# A nanobody against NATD1, one variant at a time

An aspartate sits on a strand of the target, NATD1 from sea urchins (Euechinoidea), placing a negative charge just ahead of two leucines. This is where our starting nanobody docks. Every structure and binding effect here is a model's prediction, plausible but never measured.

Target sequence: MFTARSICRLVSFQQIRQLNVTGGMASSKKNDLEVNHSLDRQEFFIELDPPDRGVLDYDLLSDGTVDMHHTGVPTSYRGRGIAGQLAKAAFSHFTSERTKMLLTCTYLQKYYKDHPDASPPDLITLPS

Starting nanobody: QLQLVESGGGLVQAGGSLRLSCTASGFTYRMGWFRQGPGKEREFVASINDSGVGTYYADSVKGRFTISRDNAKNTLYLQMNSLKSEDTAVYYCAAVSEYRRIIIDDPDDYDYWGKGTRVTVSS

Co-folded model of the target and the binder:
Amino acid sequence: MFTARSICRLVSFQQIRQLNVTGGMASSKKNDLEVNHSLDRQEFFIELDPPDRGVLDYDLLSDGTVDMHHTGVPTSYRGRGIAGQLAKAAFSHFTSERTKMLLTCTYLQKYYKDHPDASPPDLITLPS
Amino acid sequence: QLQLVESGGGLVQAGGSLRLSCTASGFTYRMGWFRQGPGKEREFVASINDSGVGTYYADSVKGRFTISRDNAKNTLYLQMNSLKSEDTAVYYCAAVSEYRRIIIDDPDDYDYWGKGTRVTVSS
């Protein structure tokens, strides 16, 4: 049960789990899945077996802050560290630019609590 | 030529509620509500992404206003509760019709605008 104004979920993709393609090279060892970044969609993503994707979505604000508001991993792909790989890539990207991050996604709030070295605290804003 | 048509404005007492609608004539990527009060500059109210999951609100309306969309009807909504006299304004629907980088609370980043619907909140 969400309690704040944060809108974040590991979205249940039960509705989109159509016919999963098996046999994808899910190499979960040293070379984890590649995290891609679409500037036009304002999204970090990992391609899974089509049409499935892990996503982390953000919005640009006029004060230069990014609102990191959504992290979504299909139910059949949970437990493989996909959301954490998305989070690591997003924090690293915005930290390298020294972009302020508003964490309205409750998963990302928890991720930062568990990994405080993911970003200097002066770049992080938590919603009230 | 995307067209946006707002409706649902009117006169309401403070503490009351109104629901605004905006029907788009075609595909929209991002949509938002802006408003312009008497003698004031146009200001951001709320924004919503194409899926309807990503929403963002100005601090002045958080907890009172809810933005939503029905993509089957190409319609954007703004549910306004606990209205205050400060909410008196012409409310404008705005949209972007293609995927691209956008600063969601900057009116200059929105390509299409409706003519507005007037909301008056009496004390």

Numbering is sequential along each chain, with no antibody scheme. That aspartate, target D59, forms a salt bridge with binder R30 in CDR1. From CDR2, V53 rests on target H70 and Y56 on target L61. CDR3 runs from target R41 and Q42 across to L60, L61 and S62. Each variant is made from the parent, the best design so far.

## 1. R30->N + Y99->Q

Binder R30 pairs with target D59, and binder Y99 lies against target R41. With both swapped, computed binding goes down sharply. Q99 still meets R41, but N30 has no lasting partner and the nanobody shifts. The lost salt bridge is the likely cause, though this pair cannot prove it.

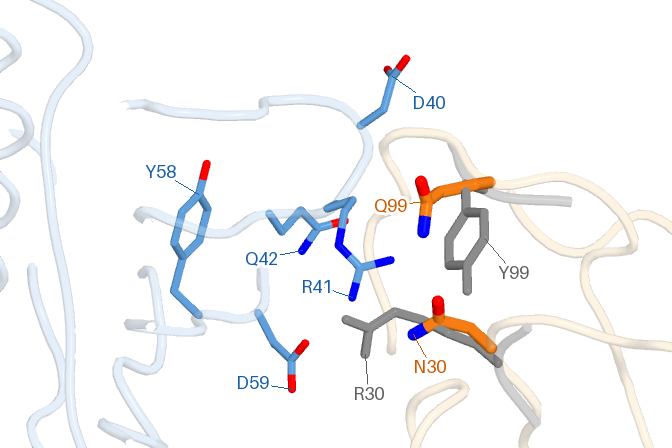
R30->N + Y99->Q near target R41 and D59, with old side chains gray, new ones orange and target residues blue. Dashes in these pictures mark polar contacts in a single prediction; the text counts only contacts that most of the models share.

## 2. R30->Q

This time only the arginine facing target D59 changes. The variant is a far poorer predicted binder, and the model cannot place it reliably. Glutamine is polar but shorter and neutral, which suggests that D59 calls for arginine's charge or reach.

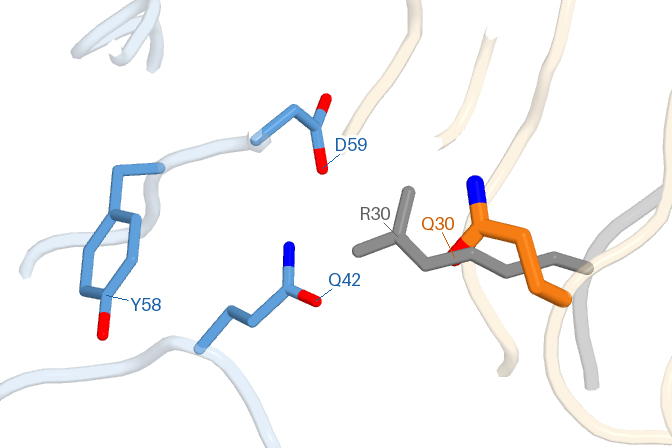
R30->Q beside target Q42, Y58 and D59.

## 3. I103->V + D105->Y

Binder I103 covers target L60, L61 and S62. Binder D105 touches L61 and hydrogen-bonds to the side chain and backbone of S62. The modelled interaction gets much weaker, and no dependable docking remains. Tyrosine probably fits badly where a small carboxylate sat, but the valine may contribute too.

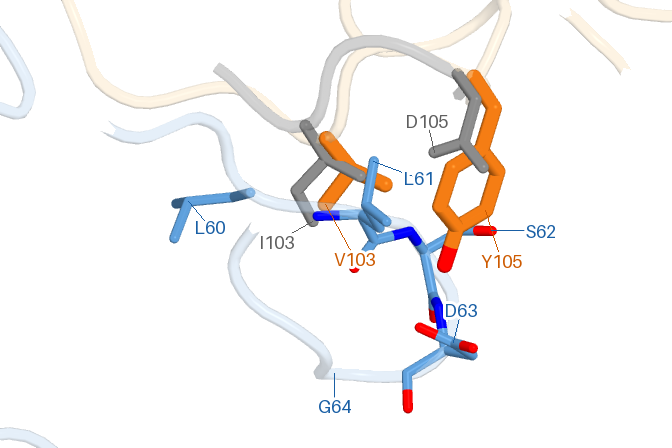
I103->V + D105->Y laid onto the earlier pose, by target L60, L61 and S62.

## 4. R100->K + I102->M

Binder R100 only grazes target D40 and Q42, while the backbone of binder I102 hydrogen-bonds to Q42. Computed binding is essentially unchanged, and the parent stays. K100 and M102 reproduce the old contacts, presumably because lysine keeps the charge and a main-chain bond needs no particular side chain.

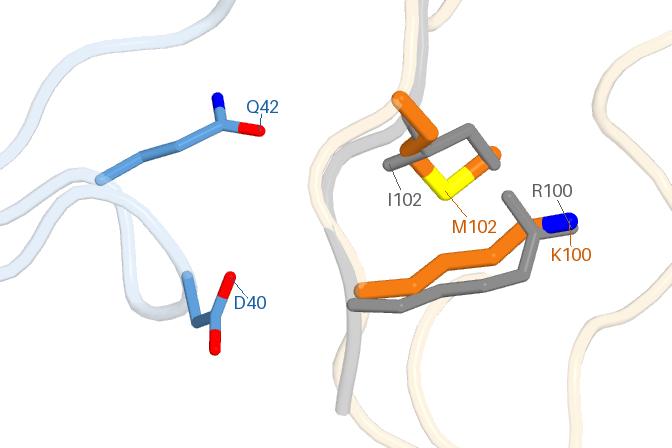
R100->K + I102->M near target D40 and Q42, with the old binder laid onto the new pose.

## 5. R30->W + D108->E

Tryptophan replaces the partner of target D59, and binder D108, which has no regular contact, grows by one carbon. The predicted effect is strongly negative, with no trustworthy placement. I suspect the tryptophan, whose bulk cannot stand in for a positive charge, although the swaps are not separated.

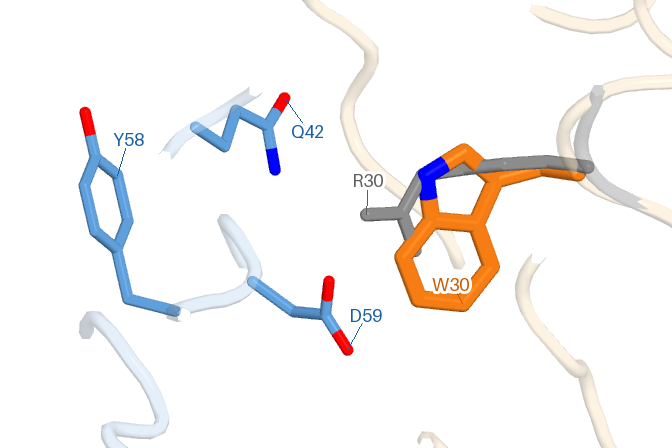
R30->W laid onto the earlier pose, beside target Q42, Y58 and D59.

## 6. D105->T

Binder D105, hydrogen-bonded to target S62, now changes alone. The swap is expected to reduce affinity greatly. The model no longer settles on a complex, so a small polar side chain seems insufficient. A carboxylate is probably better shaped to accept bonds from the serine's hydroxyl and backbone together.

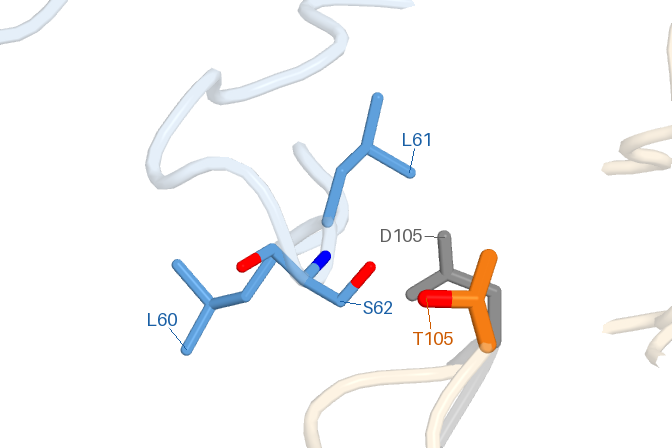
D105->T laid onto the earlier pose, by target L60, L61 and S62.

## 7. I103->R + I104->L

Binder I103 lies over target L60 to S62. Its neighbour I104 sits against target D59 and L61 and pairs backbone to backbone with L60, much as in a β-sheet. Computed binding falls steeply, leaving the docking uncertain. Both swaps remove β-branching, which favors an extended chain, but crowding is also possible and neither swap can be singled out.

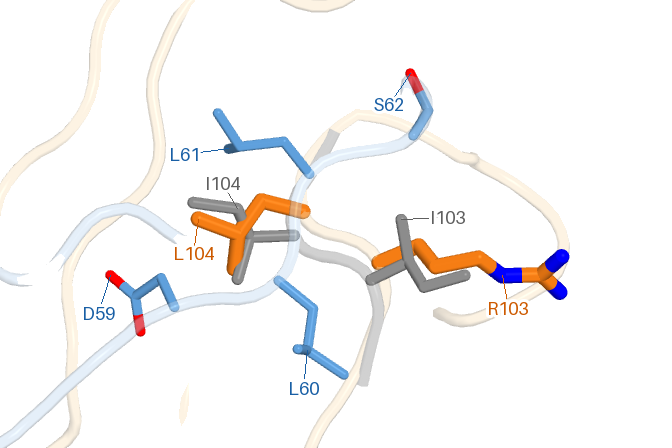
I103->R + I104->L laid onto the earlier pose, along target D59 to S62.

## 8. R30->Y + T55->V

Binder R30 bridges to target D59, whereas T55 in CDR2 makes no consistent contact. Together the swaps give a much poorer predicted binder, with no reliable position on the target. Like the other replacements for R30, tyrosine has no positive charge, and that is the simplest explanation.

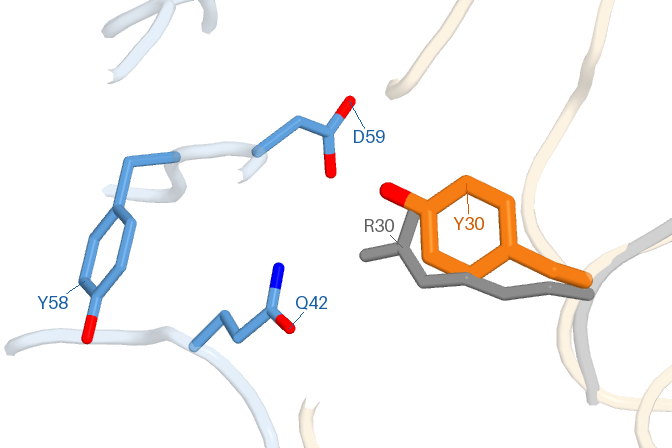
R30->Y laid onto the earlier pose, beside target Q42, Y58 and D59.

## 9. I104->K

Lysine replaces the binder isoleucine that nestles against target D59 and L61. The modelled interaction becomes far weaker, and no convincing complex emerges. One might expect lysine to pair with D59, but the spot beside L61 seems to prefer a compact nonpolar group, perhaps to shelter the backbone bond to L60.

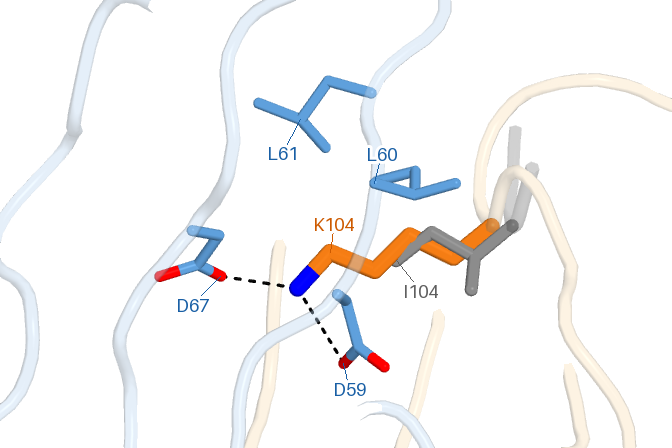
I104->K among target D59, L60, L61 and D67.

## 10. R101->N

In the parent, binder R101 leans on target L60. Shortening it to asparagine has a large negative predicted effect, and the placement becomes unreliable. Arginine's long side chain may supply packing that asparagine cannot, though that contact hardly explains so large a loss.

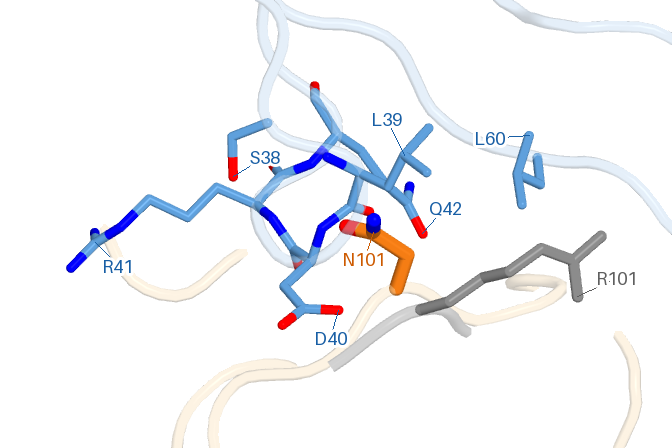
R101->N laid onto the earlier pose, near target S38 to Q42 and L60.

## 11. T55->V

The swap at binder T55, which has no stable partner on the target, returns on its own. Computed binding goes up, and this variant becomes the parent. V55 merely brushes target D67, so the contacts do not explain the gain. The result does point to R30->Y as the trouble in variant 8.

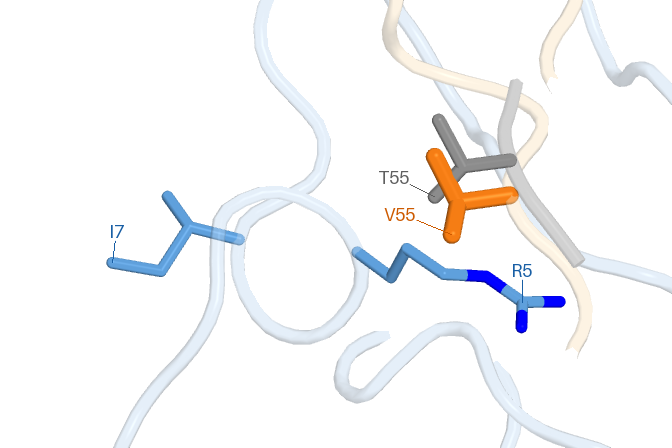
T55->V with target R5 and I7.

## 12. V55->K + I103->R

Positive charges replace binder V55, at the edge of target D67, and binder I103, over target L60 to S62. The pair is expected to reduce affinity severely. K55 finds no lasting partner, and although R103 keeps the same neighbours, the nanobody moves and its I102 loses the backbone bond to target Q42. Both variants carrying R103 fare badly, hinting that it disturbs the loop, but neither tests it alone.

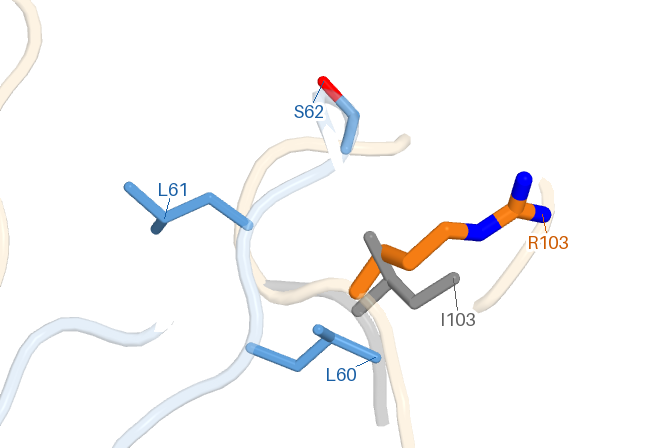
I103->R beside target L60, L61 and S62.

## 13. V53->D + I104->V

Binder V53 rests on target H70, and binder I104 against target D59 and L61. The modelled interaction gets weaker, though less drastically than in the earlier losses. D53 now hydrogen-bonds to target H69, and binder Y56 gains bonds to target D59 and D67. V104 keeps the backbone pairing with L60, but both it and binder D105 lose touch with L61. The new polar bonds, which compete with water, apparently do not repay the lost packing.

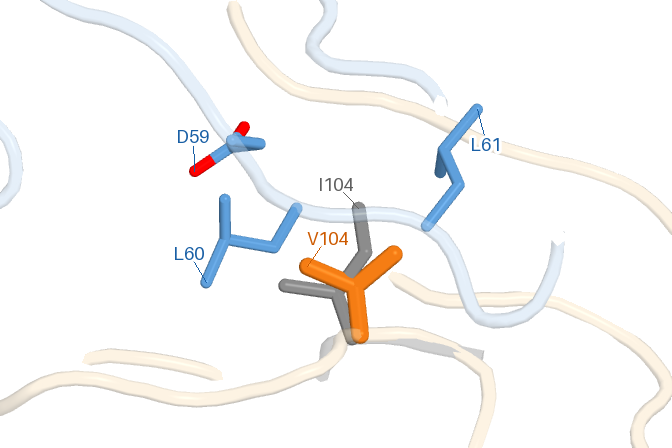
I104->V against target D59, L60 and L61.

## 14. D105->V

Valine replaces the binder aspartate that touches target L61 and bonds to S62. This is a far poorer predicted binder, without a credible docking. A nonpolar group might suit L61, but it cannot hydrogen-bond to S62. As with threonine, the missing carboxylate is the likely reason.

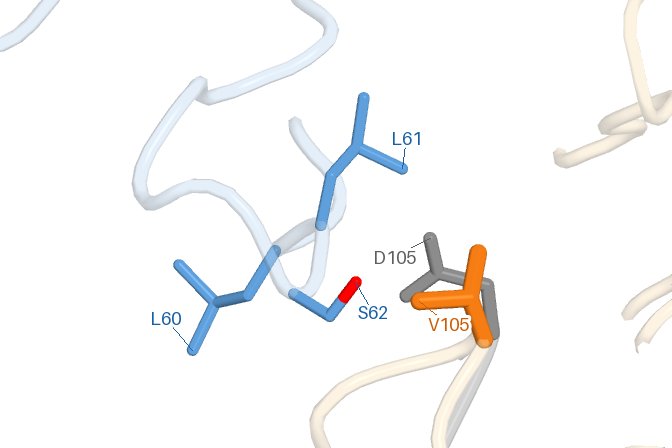
D105->V laid onto the earlier pose, by target L60, L61 and S62.

## 15. Y99->R + I103->A

Binder Y99 lies against target R41, and binder I103 spans target L60 to S62. The predicted effect is positive, so both swaps join V55 in the parent. R99 still lies along R41, hydrogen-bonds to its backbone, and forms salt bridges with target E43 and D57. A103 touches only S62, and binder R101 leaves target L60. The acidic partners plausibly outweigh the repulsion between neighbouring arginines, but the gain cannot be assigned to either swap alone.

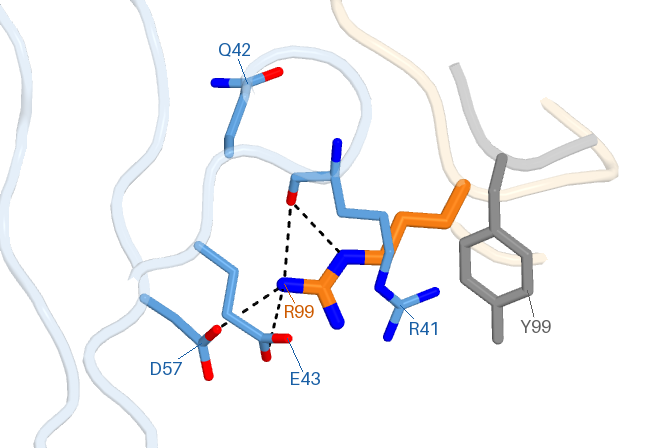
Y99->R among target R41, Q42, E43 and D57.

## 16. R101->V + D105->H

In this parent, binder R101 rests on target D40 and pairs with it backbone to backbone, while binder D105 still holds target S62. Computed binding drops a long way, and the parent stays. No placement is firm enough to read contacts from. Both positions have been sensitive to single swaps, so either could be responsible.

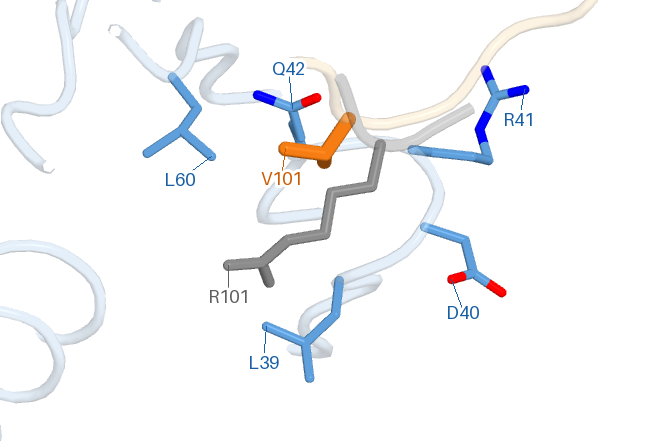
R101->V laid onto the earlier pose, near target L39 to Q42 and L60.

## The best design and what the target wants

The best design is variant 15, which carries T55->V + Y99->R + I103->A. It is a far better predicted binder than the start, and its interface is modelled with confidence.

Final nanobody: QLQLVESGGGLVQAGGSLRLSCTASGFTYRMGWFRQGPGKEREFVASINDSGVGVYYADSVKGRFTISRDNAKNTLYLQMNSLKSEDTAVYYCAAVSERRRIAIDDPDDYDYWGKGTRVTVSS

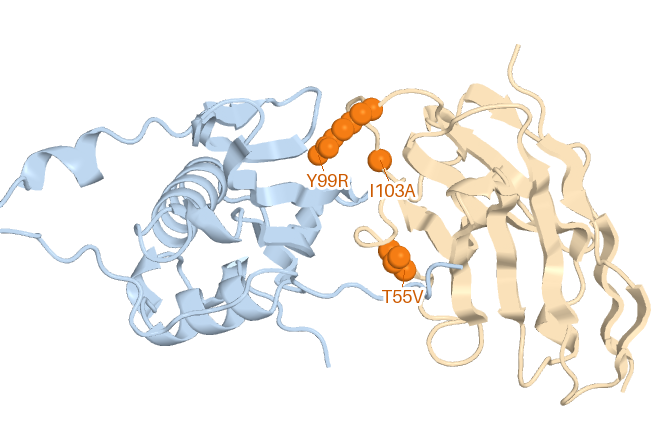
The final complex, with the target pale blue, the binder pale orange and the side chains that differ from the start as orange spheres.

The predictions favor a binder that holds target D59 to S62 with an arginine at 30 for D59, an isoleucine at 104 against L61 with its backbone paired to L60, and an aspartate at 105 for S62. Binder V53 and Y56 add packing on target H70 and L61. Alongside, the backbones of binder 101 and 102 engage target D40 and Q42. Arginine is preferred at 101, while 100 and 102 tolerate conservative swaps.

The predictions also favor valine at binder 55, for unclear reasons, and the combination of alanine at 103 with an arginine at 99 that reaches target E43 and D57. They argue against neutral residues at 30, a shorter side chain at 101, lysine at 104, loss of the carboxylate at 105 and, less certainly, arginine at 103 or trading nonpolar packing for extra hydrogen bonds.